Antibody Fv substitutions at the interface with a ParB-like nuclease family protein

The target is a ParB-like nuclease family protein from Actinomycetes, possibly a single domain of it: MPVELPVALVARYRAVDREKVGSALVDTPRHLDALAEDIARHGIRTPLRLGFCEDFGTLDGNHRIAVALRLGLRSVPVDVVWEPRSPRPGHAQPMRAADFAVHAAVAGK

The starting antibody Fv, numbered sequentially along each chain, is: VH: QVELVQSGAEVKKPGESLKISCKGSGYDFEFYWTGWVRQAPGKGLEWMGIIMPYDGFIRYSPSFQGQVTISADKSISTAYLQWSSLKASDTAMYYCATFQILHPEEEYWGQGTLVTVSS VL: DIALTQPASVSGSPGQSITISCTGTSSNIGNYRFISWYQQHPGKAPKLMIYDVSNRPSGVSNRFSGSKSGNTASLTISGLQAEDEADYYCSSVNVSKLAVVFGGGTKLTVL

Predicted complex (target, then binder):
Amino acid sequence: MPVELPVALVARYRAVDREKVGSALVDTPRHLDALAEDIARHGIRTPLRLGFCEDFGTLDGNHRIAVALRLGLRSVPVDVVWEPRSPRPGHAQPMRAADFAVHAAVAGK
Amino acid sequence: QVELVQSGAEVKKPGESLKISCKGSGYDFEFYWTGWVRQAPGKGLEWMGIIMPYDGFIRYSPSFQGQVTISADKSISTAYLQWSSLKASDTAMYYCATFQILHPEEEYWGQGTLVTVSS
Amino acid sequence: DIALTQPASVSGSPGQSITISCTGTSSNIGNYRFISWYQQHPGKAPKLMIYDVSNRPSGVSNRFSGSKSGNTASLTISGLQAEDEADYYCSSVNVSKLAVVFGGGTKLTVL
């Protein structure tokens, strides 16, 4: 059940590496330029996914959030999912208290 | 409030290096484009390039590719424009600006840095 | 990619309307919305007057309006005042390539 969230609220949880192997293969400047052309024309059609808990957040949508920032989109569609995990995923980012309050409200927690 | 403060005027000789700065405050510097614009004395505005501090992505104008280096240090909310070897033709006013391409109404400009390169 | 062409100068008397043109191509003006106009007084940074062809930022007088016809964007200043004397630049942004183009600038003189 996607919601539109401010880009800054989501971008802080991006994993900036090759944890997504396919991402590394498609992280070339040419690929991101092509995605930017597509998103500028059609918007983001596949929602990003943010799994979160009190301690961390895990974003799926690495390329889409990077392109959203390049284009200056104000918001992106996100599936926000309560997802406490043990052990903590290696690509998870620390949860900011202010962000947690927003994501908890969106997810009904 | 949003503010871009640039480093002071510079007087240099040809062949010298230079790095000028643009410090942003009052906004999330990491998530806004910071761009550099040159204006030679009595001339028009020339776009030089832009950087996204979030991931370090840079796009240069073709006219300036290889002529300058744009960089940023997001830990201190500062963008830089750098020459390895100045030329007299680099004499100009240099502006930084922060903006969002799809939301240009959120555009802010620095005060400018005058660079004078002469023998 | 293609330069935006503006007249070098225009002039008008107080109270008149004047129009500054900015001509490009179908790809950077004609079929395109990311077009802006800037005002620059001597010694000052440029100020955004119009964005997205015709929108005014908060604080910009409604005497300033923007439009587009074919491959030409236009800035119109009505009720011309002495303080409008400045240089004016159009710009176009390619959003997918993040490339900015400025027009050559137009000096407006108020006689």

All structures and outcomes here are computed, and judgments about binding rest on predicted interface quality without support from experiment.

The first variant changes heavy-chain tryptophan 33 to tyrosine and tyrosine 54 to aspartate, with light-chain isoleucine 35 to valine and alanine 99 to serine. It comes out far behind the starting design in the prediction. Originally, heavy-chain Trp33 lies against target Arg70 and hydrogen-bonds to its backbone, while heavy-chain Tyr54 hydrogen-bonds to the backbone of target Ala11 and covers Ala11, Arg14 and Leu69. Neither light-chain residue makes steady contact. The variant has no reliable pose, but aspartate plausibly suits this partly nonpolar patch poorly. The starting sequence remains the working design.

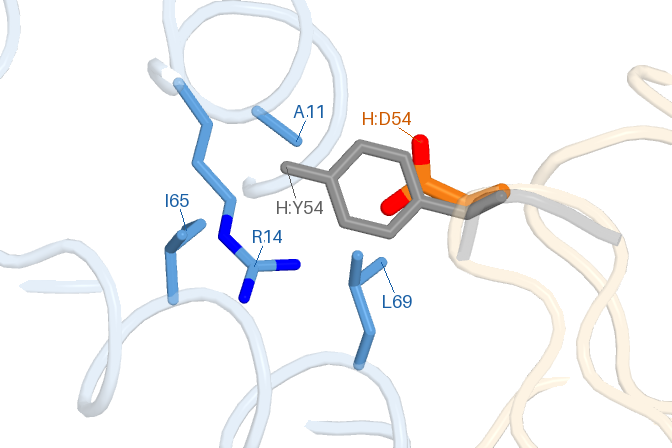
Heavy-chain tyrosine 54 to aspartate, overlaid on the earlier pose, with the old side chain gray, the new one orange and target Ala11, Arg14, Ile65 and Leu69 blue. Each close-up shows one of several predicted models, with close polar atoms joined by dashes; the text goes by what most predictions agree on, which may be fewer bonds.

Changing heavy-chain glycine 56 to serine leaves the prediction about level, and the working design stays. Neither residue makes steady contact with the target, so this CDR-H2 position appears to have room for a small side chain.

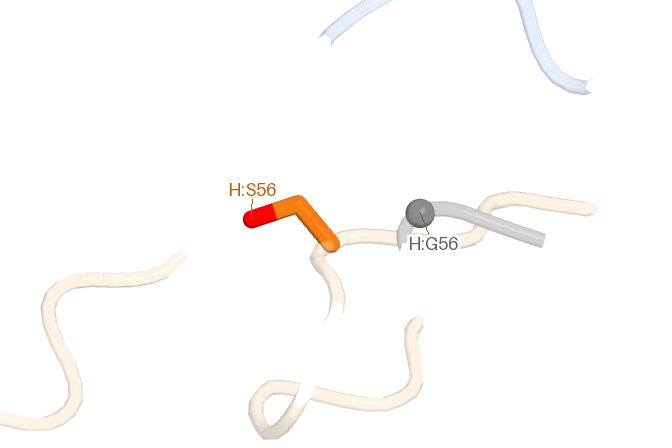
Heavy-chain glycine 56 to serine, with no target residue close enough to show.

The substitution of heavy-chain leucine 102 to isoleucine is disfavored by the calculation. In CDR-H3, Leu102 forms a backbone-to-backbone hydrogen bond with target Leu71 and rests against Leu71 and Leu73. The isoleucine variant cannot be placed with confidence. Since both side chains are hydrophobic and equal in size, branching closer to the backbone may be what disturbs the fit.

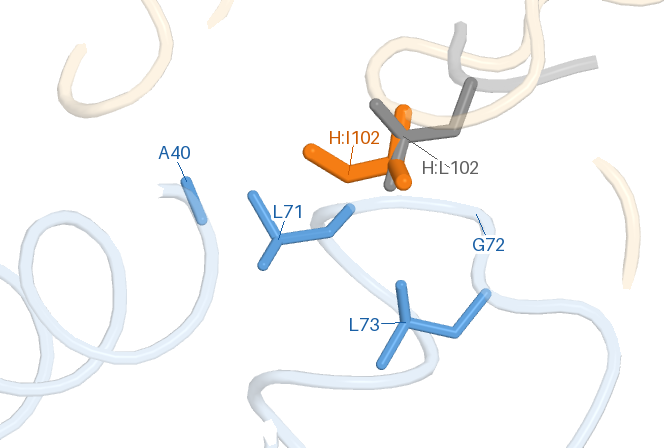
Heavy-chain leucine 102 to isoleucine beside target Ala40, Leu71, Gly72 and Leu73.

The next variant combines heavy-chain phenylalanine 31 to serine, tyrosine 54 to proline and leucine 102 to isoleucine with light-chain valine 95 to leucine. It falls far behind in the prediction. In the working design, heavy-chain Phe31 lies across target Ala8, Ala11, Arg12 and Leu69, and light-chain Val95 meets target Leu71. No dependable pose emerges. Removing both aromatic rings around target Leu69 probably adds to the cost already seen for isoleucine.

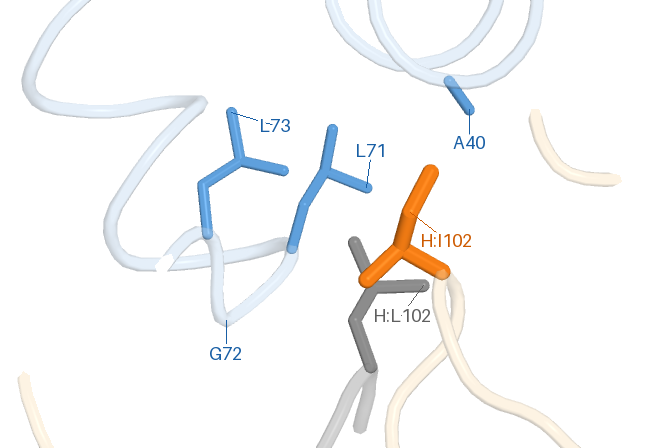
Heavy-chain leucine 102 to isoleucine in the combined variant, near target Ala40, Leu71, Gly72 and Leu73.

With heavy-chain histidine 103 to aspartate, the design comes out behind in the prediction. His103 hydrogen-bonds to the backbone of target Gly72 and to target Arg74, against which it also lies. Aspartate could in principle pair with that arginine, but the modelled binding mode is uncertain. Heavy-chain Glu105 and Glu106 already form salt bridges there, so another acid may crowd negative charge while sacrificing the ring's packing.

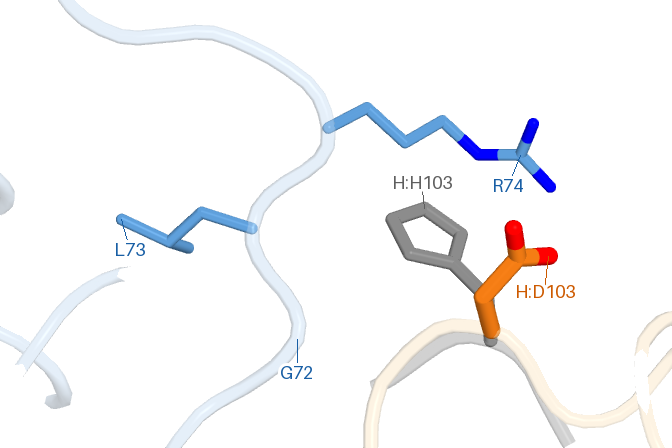
Heavy-chain histidine 103 to aspartate, overlaid on the earlier pose, with target Gly72, Leu73 and Arg74.

A variant carrying heavy-chain aspartate 55 to tyrosine, arginine 59 to histidine and histidine 103 to tyrosine, plus light-chain serine 96 to aspartate, is strongly disfavored by the calculation. It removes the charges that pair heavy-chain Asp55 with target Arg14 and heavy-chain Arg59 with target Asp33. It also puts an acid where light-chain Ser96 touches target Glu37. Poorer charge matching is a reasonable explanation, although there is no trustworthy pose to confirm it.

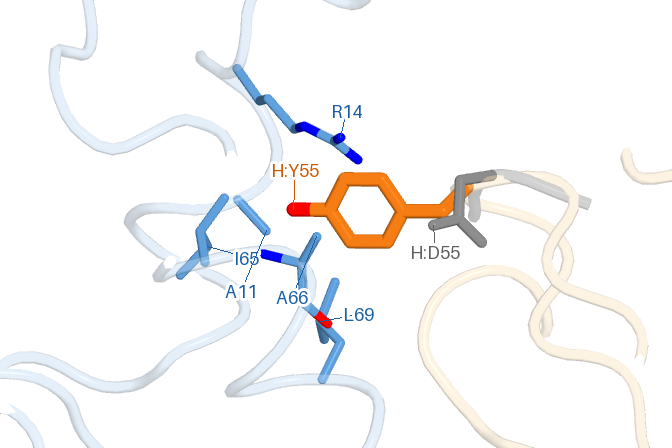
Heavy-chain aspartate 55 to tyrosine, overlaid on the earlier pose, near target Ala11, Arg14, Ile65, Ala66 and Leu69.

On its own, heavy-chain phenylalanine 31 to asparagine puts the design behind in the prediction. The variant settles into no convincing pose. A short polar amide probably cannot replace the ring's broad contact with the target's Ala8, Ala11, Arg12 and Leu69.

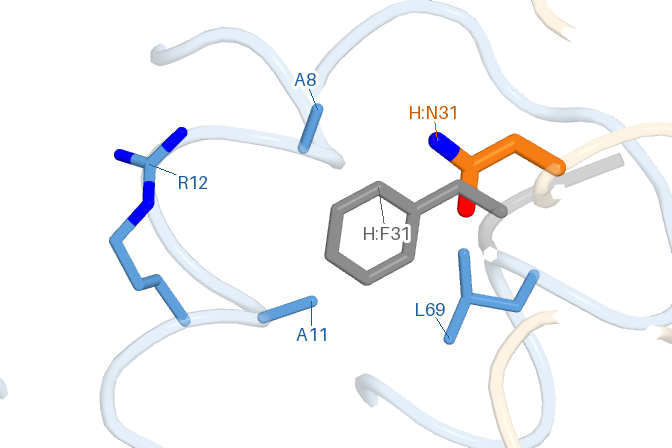
Heavy-chain phenylalanine 31 to asparagine among target Ala8, Ala11, Arg12 and Leu69.

Heavy-chain tyrosine 54 to methionine, phenylalanine 57 to leucine, arginine 59 to lysine and leucine 102 to isoleucine are together disfavored by the calculation. These changes broadly preserve hydrophobicity and charge, but remove the rings of heavy-chain Tyr54 and Phe57, the latter resting on target Arg70. The new contacts are unresolved, and the isoleucine alone could account for the result.

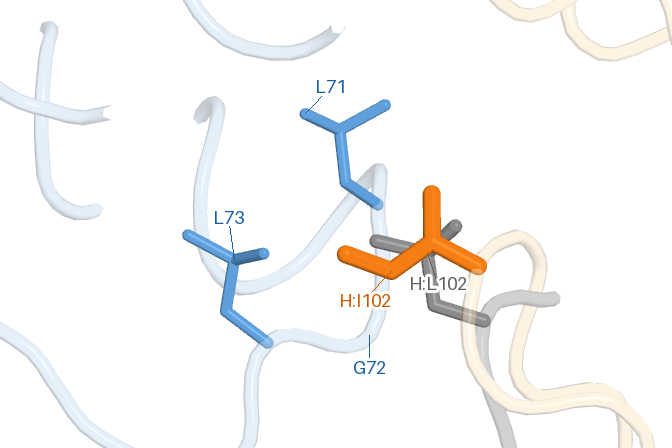
Heavy-chain leucine 102 to isoleucine next to target Leu71, Gly72 and Leu73.

Another variant joins heavy-chain glutamate 30 to threonine, tryptophan 33 to tyrosine and tyrosine 54 to aspartate with light-chain tyrosine 32 to arginine. The prediction places it far behind, without a reliable pose. Heavy-chain Glu30 and light-chain Tyr32 have no steady contacts to lose. Suspicion therefore falls on the substitutions at heavy-chain 33 and 54, shared with the first variant, though their effects cannot be separated.

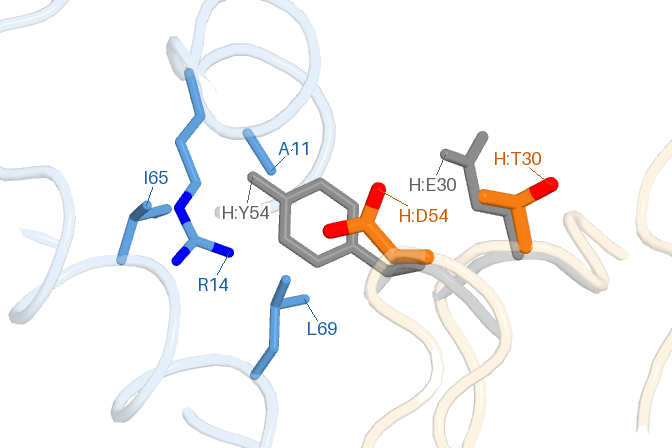
Heavy-chain tyrosine 54 to aspartate and glutamate 30 to threonine, overlaid on the earlier pose, with target Ala11, Arg14, Ile65 and Leu69.

Combining heavy-chain phenylalanine 31 to tyrosine and aspartate 55 to glycine with light-chain valine 95 to isoleucine and leucine 98 to tyrosine gives a variant that the calculation disfavors. Glycine cannot keep the salt bridge to target Arg14, and a bulkier ring replaces light-chain Leu98 against target Arg70. Either could matter, as could the hydroxyl added at heavy-chain 31, but the pose is too uncertain to tell.

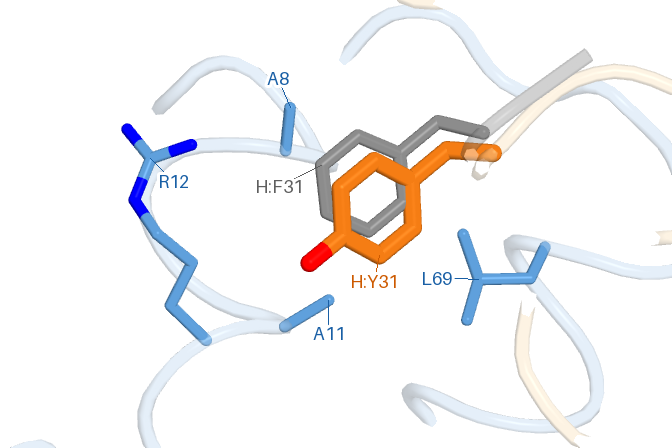
Heavy-chain phenylalanine 31 to tyrosine beside target Ala8, Ala11, Arg12 and Leu69.

Taken alone, light-chain valine 95 to isoleucine comes out about even in the prediction and is not carried forward. Both residues touch target Leu71 from CDR-L3. The extra carbon seems tolerated, which suggests that the preceding variant suffers from its other substitutions.

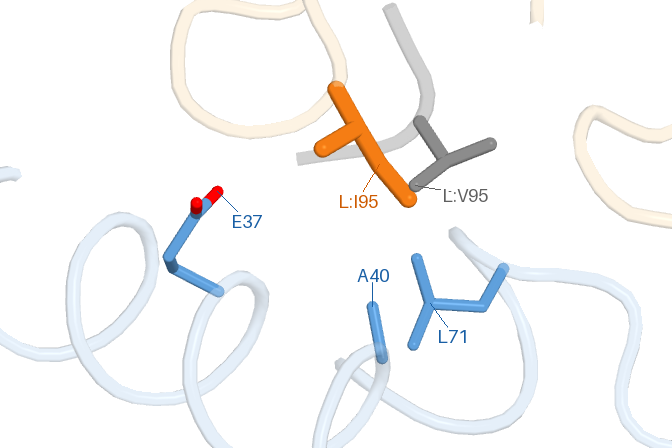
Light-chain valine 95 to isoleucine near target Glu37, Ala40 and Leu71.

The substitution of heavy-chain tryptophan 33 to threonine is strongly favored by the calculation and enters the working design. Threonine only grazes target Arg70, giving up the tryptophan's packing and hydrogen bond. Nearby, however, heavy-chain Met52 now reaches that arginine, and heavy-chain Tyr54 gains contact with target Ile65 and a backbone hydrogen bond to target Arg14. Heavy-chain Asp55 trades its salt bridge with target Arg14 for one with Arg70. The smaller residue may let CDR-H2 settle more closely onto the target helix, in a way that a bulky tryptophan or tyrosine would not.

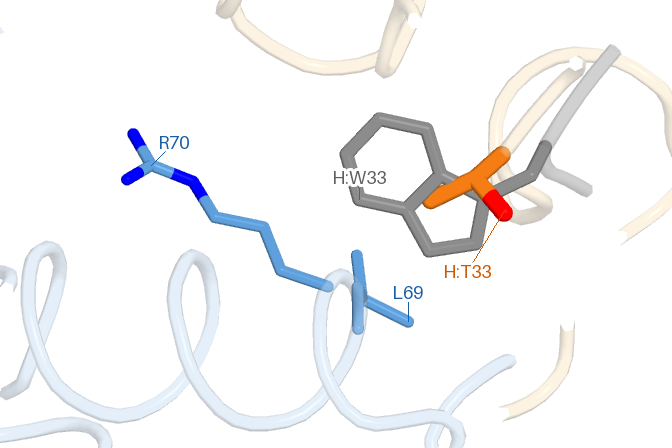
Heavy-chain tryptophan 33 to threonine beside target Leu69 and Arg70.

On this background, heavy-chain methionine 52 to glutamate, tyrosine 54 to tryptophan, arginine 59 to threonine and glutamate 106 to glutamine come out far behind in the prediction. The variant introduces charge where Met52 meets target Leu69 and Arg70, enlarges the ring at position 54, and neutralizes partners of target Asp33 and Arg74. With no credible pose, any of these may contribute.

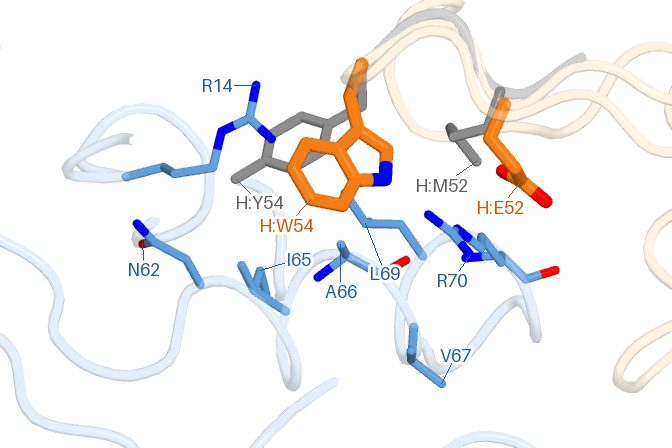
Heavy-chain tyrosine 54 to tryptophan and methionine 52 to glutamate, overlaid on the earlier pose, near target Arg14, Ile65, Ala66, Leu69 and Arg70.

Heavy-chain aspartate 55 to leucine and glutamate 105 to tyrosine, together with light-chain valine 95 to methionine and leucine 98 to lysine, are strongly disfavored by the calculation. The replaced acids pair with target Arg70 and Arg74, while light-chain Val95 now touches target Ala40 and light-chain Leu98 still meets Arg70. The variant's placement is uncertain, but removing acids and adding lysine beside arginine would be expected to spoil the charge match.

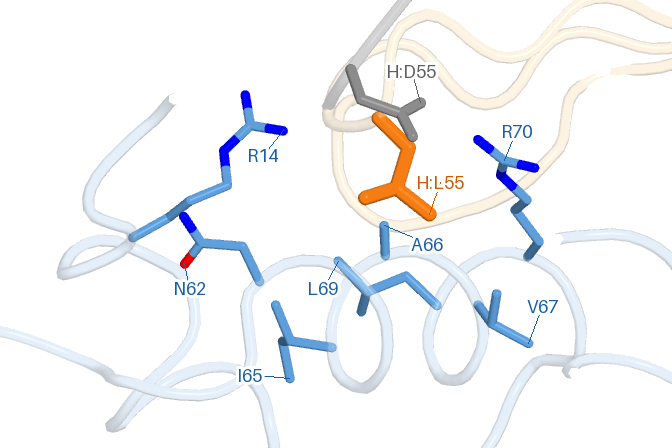
Heavy-chain aspartate 55 to leucine, overlaid on the earlier pose, near target Arg14, Ile65, Ala66, Leu69 and Arg70.

A variant with heavy-chain glycine 56 to serine, glutamine 100 to valine and glutamate 106 to aspartate, plus light-chain asparagine 55 to lysine, comes out ahead in the prediction and becomes the working design. Heavy-chain Gln100 only brushes target Leu71 and Gly72 beforehand, whereas valine sits against Gly72. Heavy-chain Asp106 keeps the salt bridge to target Arg74, and the other two positions make no steady contact before or after. A compact hydrophobic residue may suit the exposed glycine, and a shorter acid may be easier to hold in place, but no single substitution can be credited.

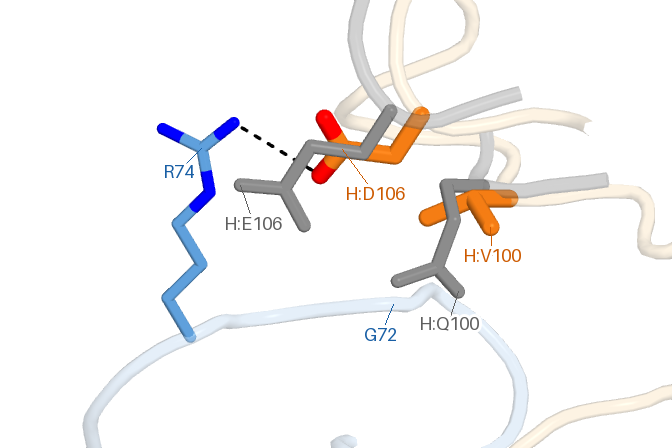
Heavy-chain glutamine 100 to valine and glutamate 106 to aspartate with target Gly72 and Arg74.

The best design overall thus carries heavy-chain Thr33, Ser56, Val100 and Asp106 and light-chain Lys55. It comes out far ahead of the start in the prediction, with a confidently modelled interface.

Its sequence is: VH: QVELVQSGAEVKKPGESLKISCKGSGYDFEFYTTGWVRQAPGKGLEWMGIIMPYDSFIRYSPSFQGQVTISADKSISTAYLQWSSLKASDTAMYYCATFVILHPEDEYWGQGTLVTVSS VL: DIALTQPASVSGSPGQSITISCTGTSSNIGNYRFISWYQQHPGKAPKLMIYDVSKRPSGVSNRFSGSKSGNTASLTISGLQAEDEADYYCSSVNVSKLAVVFGGGTKLTVL

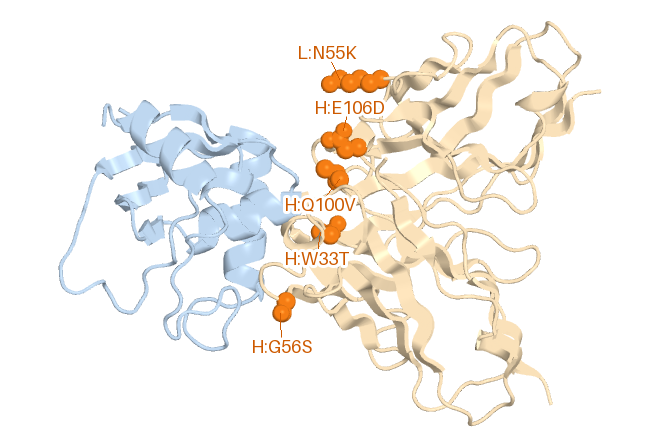
The whole final complex, with the target pale blue, the binder pale orange and side chains that differ from the start as orange spheres.

Against this target, the predictions favor hydrophobic packing around target Leu69 to Leu73, bordered by matched charges. Aromatic heavy-chain Phe31 and Tyr54 cover the patch around target Ala11 and Leu69, while heavy-chain Met52 and Phe57 and light-chain Leu98 surround target Arg70. In CDR-H3, leucine is preferred to isoleucine at 102 and histidine to aspartate at 103. The favored design sets acids at heavy-chain 28 against target Arg12, at 55 against Arg70, and at 105 and 106 against Arg74, with heavy-chain Arg59 facing target Asp33, although none of these pairings is tested alone.

The clearest predicted gain comes from a small threonine at heavy-chain 33, showing that a large residue with good contacts of its own can still be worth replacing. The calculations argue against small polar residues at heavy-chain 31 and, on the weaker evidence of combined substitutions, against replacing heavy-chain Tyr54, removing the charged partners or placing like charges beside the target's own.